Researcher: The target is a putative transcriptional regulator of the ArsR family.

Target sequence: MVVDQLRRSLSDDETDRLFQALADATRRDIVARVTAGEYSVSGLAALYTMSFAAVQKHVAVLERASLVTKEKRGREQIVRGNHEGLQKARHLLDQLELIWRQRASRIADILAEDDERDLP

Starting minibinder: DILAKLARNLREDLEFFEEDDLDPSERKDILDEWIVLLGRLFPEYEEEIAGFLRQIDDAESAEEYEEILLDIYDFLREEGYVEPPEEVKREYHQ

Modeller: Every structure and outcome here comes from computation, not measurement.

Researcher: The first mutation is L37Y, in binder helix 2, where leucine rests against target F52. Which binds more tightly, the variant or the starting design?

Modeller: The variant, by prediction, so it becomes the incumbent. Tyrosine also meets target F52, and its broader aromatic face may fit that ring better than leucine does.

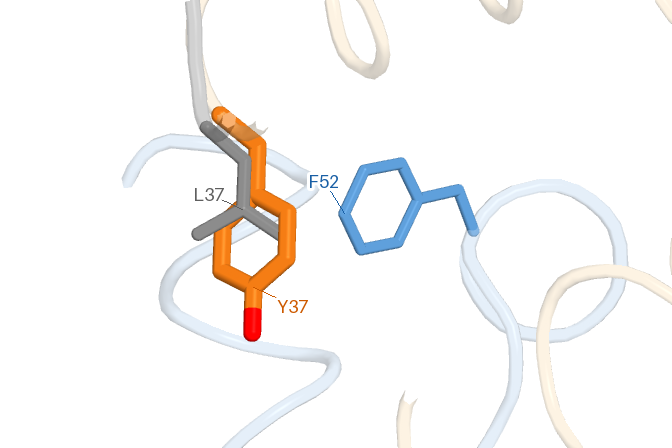
L37Y beside target F52, with the old side chain gray, the new one orange and the target blue. In every panel, a dashed line is a polar contact in that particular model; some don't hold up in repeat predictions, and the text doesn't count them.

Researcher: Binder W34, on the same helix, also lies against target F52. Tighter or looser binding after W34T?

Modeller: Looser, the prediction says. Threonine still reaches target F52, but probably covers much less of it than tryptophan. Elsewhere, binder D13 stops packing against target A53, while binder N9 gains a hydrogen bond to the backbone of target M50.

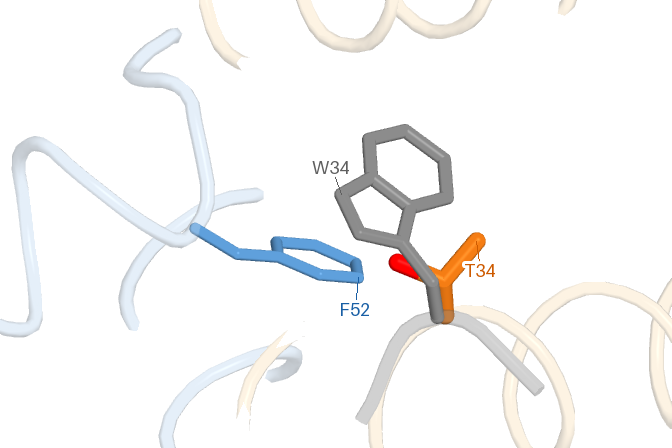
W34T beside target F52.

Researcher: Binder I30, also in helix 2, contacts target A53 and Q56. Keep or toss I30S?

Modeller: Toss; predicted binding worsens greatly. Serine only grazes target F52 and Q56. A small polar group apparently cannot fill the space that the branched hydrocarbon occupies.

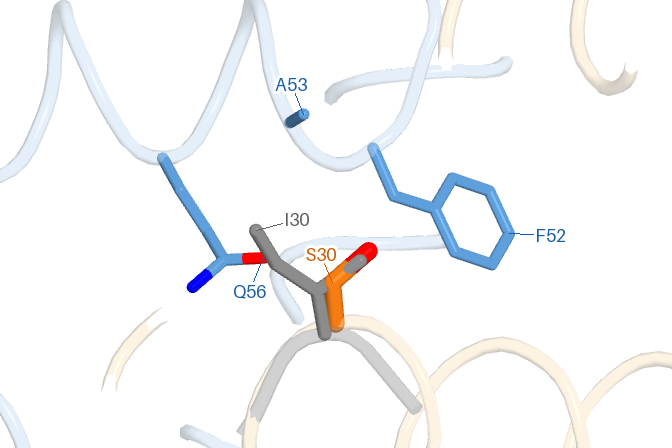
I30S with target F52, A53 and Q56.

Researcher: Next is D13K+W34F. Binder D13, in helix 1, hydrogen-bonds to target S51 and the backbone of F52 and A53, and leans on A53. Binder W34 touches target F52. What is the predicted effect on binding?

Modeller: Decline, and a large one. The binder has no reliable placement, so its new contacts are unknown. Lysine cannot accept hydrogen bonds as aspartate does, which is a plausible cause, but the two mutations are not separated here.

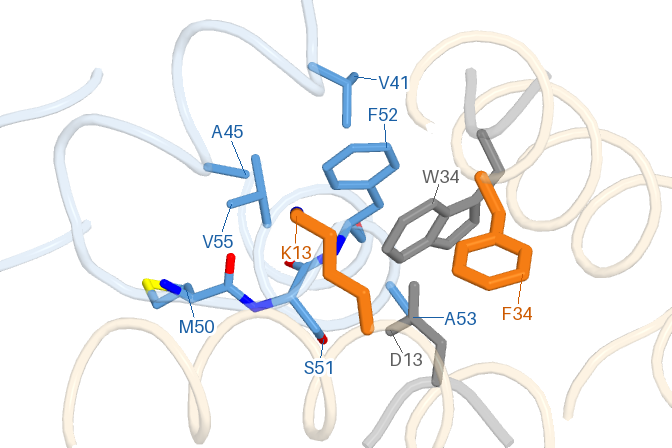
D13K+W34F laid onto the earlier design's pose, near target residues including S51, F52 and A53.

Researcher: D13Y+R40E changes that same aspartate along with binder R40, which forms a salt bridge from helix 2 to target E76. Better, worse or tie?

Modeller: Far worse in the prediction, again without a trustworthy bound arrangement. Tyrosine removes the compact carboxylate, and glutamate would put a negative charge near target E76. Either or both could be responsible.

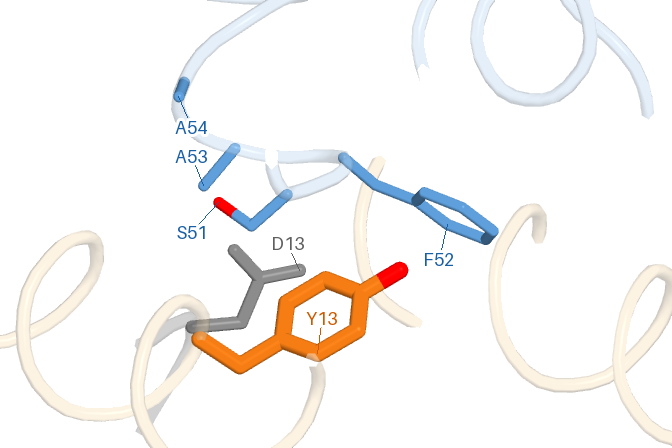
D13Y laid onto the earlier design's pose, with target S51, F52, A53 and A54.

Researcher: Binder Q94 ends the chain and makes no lasting contact with the target. True or false: Q94N and the incumbent bind about equally?

Modeller: True, as modelled. Asparagine makes no steady contact either, so shortening this amide probably leaves the interface alone. The incumbent still carries only L37Y.

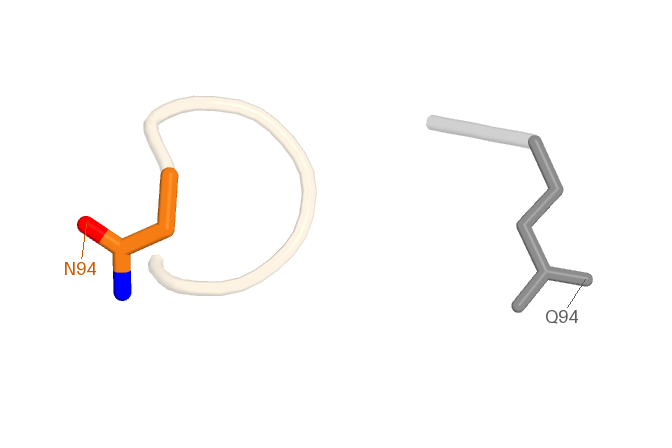
Q94N, with the old binder laid onto the new pose and no target residue close enough to draw.

Researcher: Binder E33, in helix 2, hydrogen-bonds to the target's S42 side chain and the backbone of S42 and Q77. It also fits against target V41, S42, F52 and the like-charged E76. Which binds more tightly, E33N or the incumbent?

Modeller: The incumbent is predicted to. Asparagine still touches target V41 and F52 but loses those hydrogen bonds, though the backbone of binder E26 gains one to target Q56. Glutamate's reach and carboxylate seem to outweigh any repulsion from target E76.

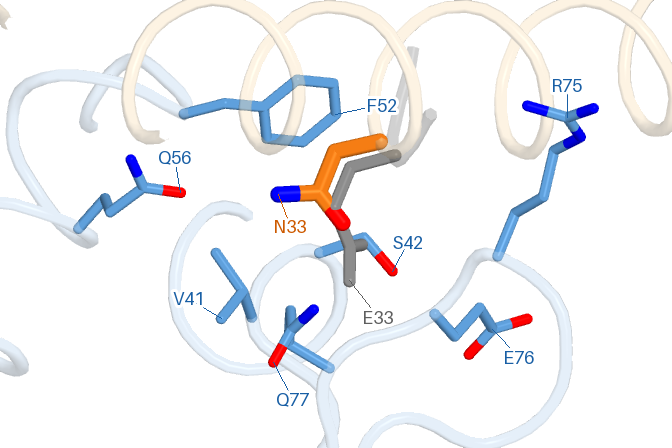
E33N among target residues including V41, S42, F52 and Q77.

Researcher: Binder F16, in helix 1, lies across target A53, A54 and K57. Does F16G tighten or loosen binding?

Modeller: It loosens predicted binding. Glycine has no stable contact there. New hydrogen bonds run from binder K5 and N9 to the target backbone at A46 and M50, respectively, and binder Y37 meets target S42. These apparently cannot replace the ring's packing, and glycine may also weaken the helix.

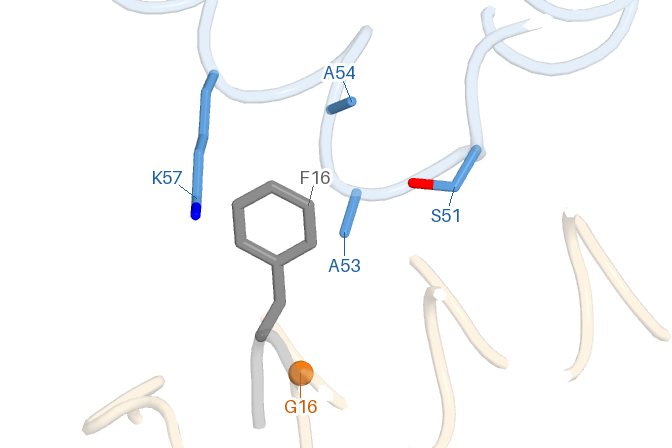
F16G with target S51, A53, A54 and K57.

Researcher: Binder P24, in helix 2, has no steady target contact, while binder L53, in helix 3, touches target R75. Keep or toss P24F+L53G?

Modeller: Keep; computed binding improves, and both join L37Y in the incumbent. Binder F24 makes no steady contact and G53 only brushes target R75, but binder I35 now packs against that arginine. Removing leucine may let it settle against helix 2, or replacing proline may alter that helix. Neither mutation can be credited alone.

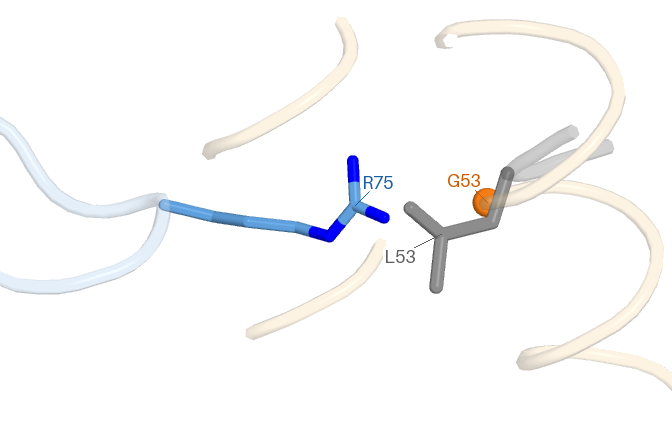
L53G beside target R75.

Researcher: In this incumbent, binder E33 keeps its earlier contacts and also hydrogen-bonds to the backbone of target V41, while binder Q94 remains free of the target. A verdict on binding after E33N+Q94N?

Modeller: Decline, predicted to be steep. Binder N33 retains only packing against target V41 and F52, and binder N94 has no steady partner. The backbone of binder E26 again bonds to target Q56. The lost hydrogen bonds at position 33 are the likelier cause, since Q94N alone makes little difference in the earlier design.

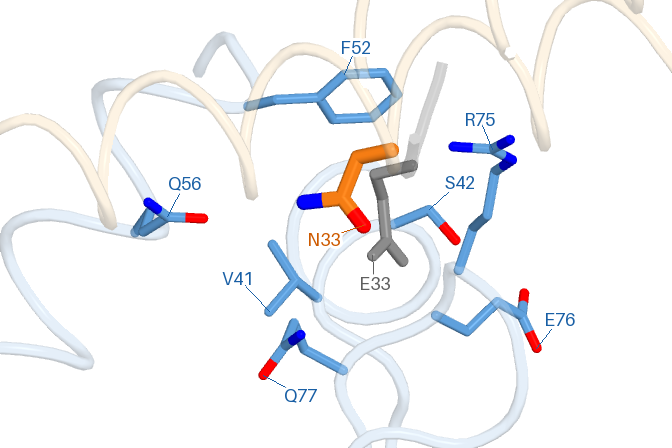
E33N with nearby target residues, including V41, S42, E76 and Q77.

Researcher: F16W enlarges the binder ring that covers target A53, A54 and K57. Would you tag it better, worse or tie?

Modeller: A predicted tie, so F16 stays. Tryptophan covers the same residues. Target K57 trades its salt bridge with binder D21 for one with binder E26 and bonds to the D21 backbone, while binder E12 gains a hydrogen bond to target S51. Either aromatic ring seems to supply the packing that glycine lacks.

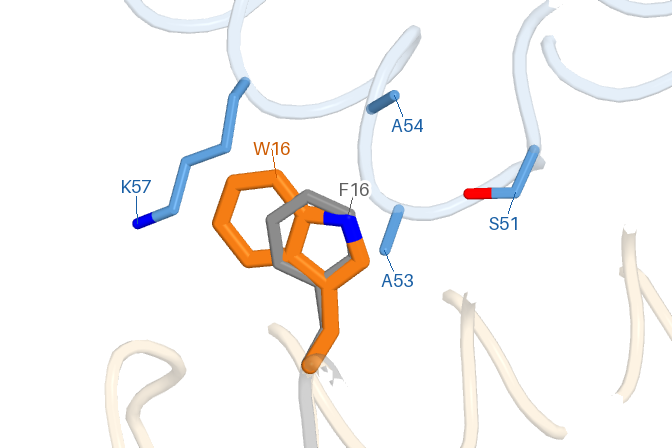
F16W with target S51, A53, A54 and K57.

Researcher: Take Q94N alone on the present incumbent, whose terminal glutamine still has no regular target partner. The claim is that they bind about equally. True or false?

Modeller: True, according to the prediction. Asparagine likewise stays out of the interface, which probably explains the tie, and Q94 is retained.

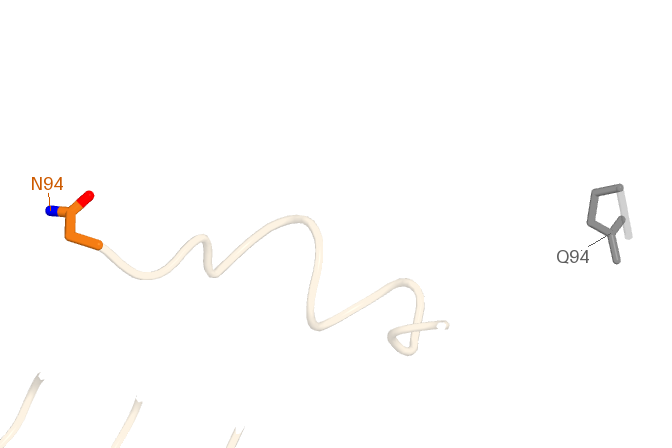
Q94N after laying the old binder onto the new pose, with no target residue near enough to show.

Researcher: Now E33N alone, replacing the binder glutamate that bonds to target V41, S42 and Q77. Which holds the target more tightly, variant or incumbent?

Modeller: The incumbent, by a wide predicted margin. Asparagine touches target V41 and F52 and hydrogen-bonds to Q77, and the backbone of binder G53 bonds to target R75. However, the bonds to target S42 and the target backbone are gone. This isolates E33N, and suggests that a shorter, neutral amide cannot span the site.

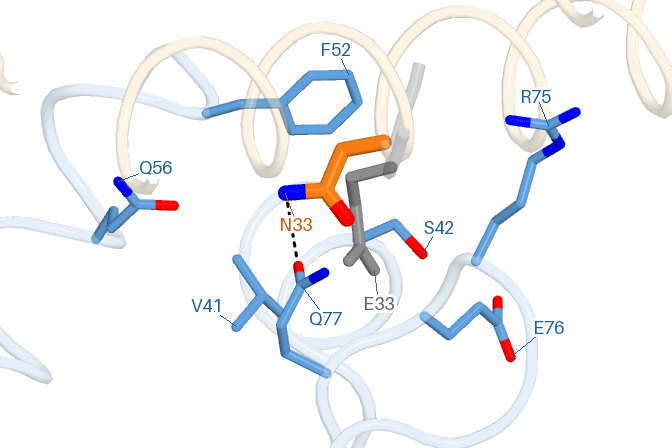
E33N surrounded by target residues including V41, S42, F52, R75 and Q77.

Researcher: Binder H93 sits in the terminal loop without a lasting target contact. Tighter or looser after H93N?

Modeller: Neither, really, as computed. Asparagine finds no steady partner either, so the tail appears to contribute little. The incumbent stands.

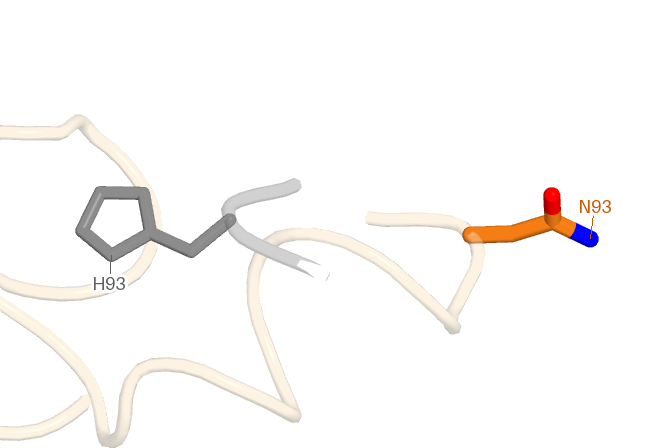
H93N, with the old binder laid onto the new pose and no target residue within drawing range.

Researcher: Binder N9, in helix 1, touches target S51, and binder D71, in helix 4, has no steady target contact. Keep or toss N9S+D71S, for binding?

Modeller: Either; predicted binding is about the same, and the pair is not carried forward. Binder S9 still touches target S51, and binder S71 stays out of the interface. A small polar residue seems sufficient at position 9.

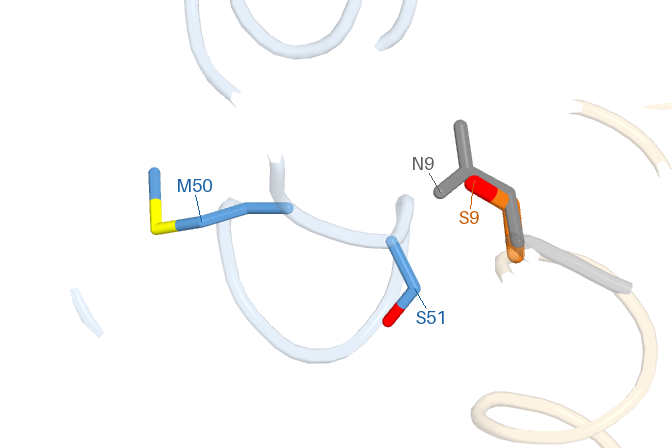
N9S beside target M50 and S51.

Researcher: D13T+F16W changes the binder aspartate bonded to target S51, F52 and A53, and the ring over target A53, A54 and K57. What word describes the effect on binding?

Modeller: Decline, a large one in the prediction, and the binder shifts position. Its T13 only skims target A53 and Q56, and its W16 moves onto target Q56, K57 and A60. Binder N9 takes over the backbone bonds to target F52 and A53, and binder E12 swaps packing for a hydrogen bond at target S51. Binder D21 loses its salt bridge to target K57, and binder I30 leaves target A53. Since F16W alone ties, D13T is the likely cause, though the two may interact.

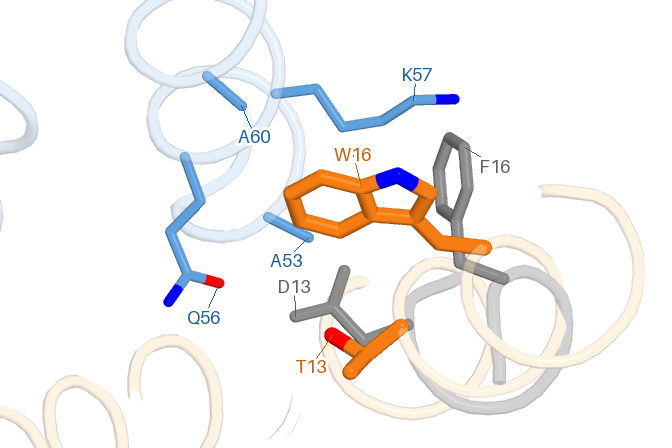
D13T+F16W with target A53, Q56, K57 and A60, the old binder laid onto the new pose.

Researcher: Binder D20, in a loop, and S25, in helix 2, both lack steady target contacts. Is D20E+S25Q better, worse or a tie?

Modeller: A tie in predicted binding, so the incumbent stays. Neither new residue engages the target. Binder D29 loses its hydrogen bond to target Q77, which suggests that this bond is dispensable.

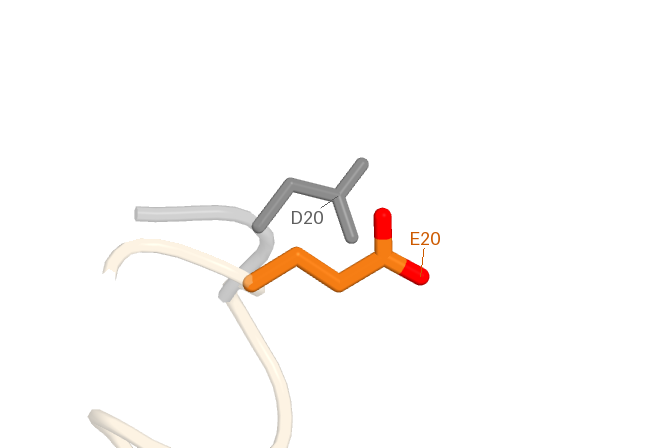
D20E, with no target residue close enough to draw.

Researcher: Which design is best overall?

Modeller: L37Y+P24F+L53G. It is predicted to bind far better than the start, and its interface is modelled with confidence.

Final sequence: DILAKLARNLREDLEFFEEDDLDFSERKDILDEWIVYLGRLFPEYEEEIAGFGRQIDDAESAEEYEEILLDIYDFLREEGYVEPPEEVKREYHQ

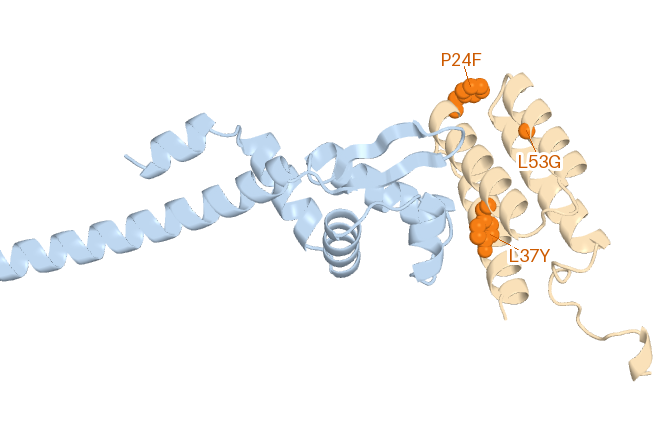
The whole final complex, with the target pale blue, the binder pale orange and side chains that differ from the start as orange spheres.

Researcher: What does this target want from a binder?

Modeller: The predictions favor two acidic anchors that hydrogen-bond to the target's backbone and a neighboring serine. Binder D13 serves target S51, F52 and A53, and binder E33 serves target V41, S42 and Q77. The evidence for E33 is direct, whereas D13 changes only alongside other mutations.

They also favor bulky side chains around target F52 and A53: on the binder, phenylalanine or tryptophan at 16, isoleucine at 30, tryptophan at 34 and tyrosine over leucine at 37. F24 and G53 are favored as a pair. Salt bridges surround this core, from binder D21, D29, D32 and D57 to the target's basic K57, K72 and R75, and from binder R40 to target E76, though no design isolates their worth.

The changes to avoid, by these predictions, are replacing either anchor and putting small residues at binder positions 16, 30 or 34. The mutations tried at 9, 20, 25, 71, 93 and 94 are tolerated but bring no expected gain.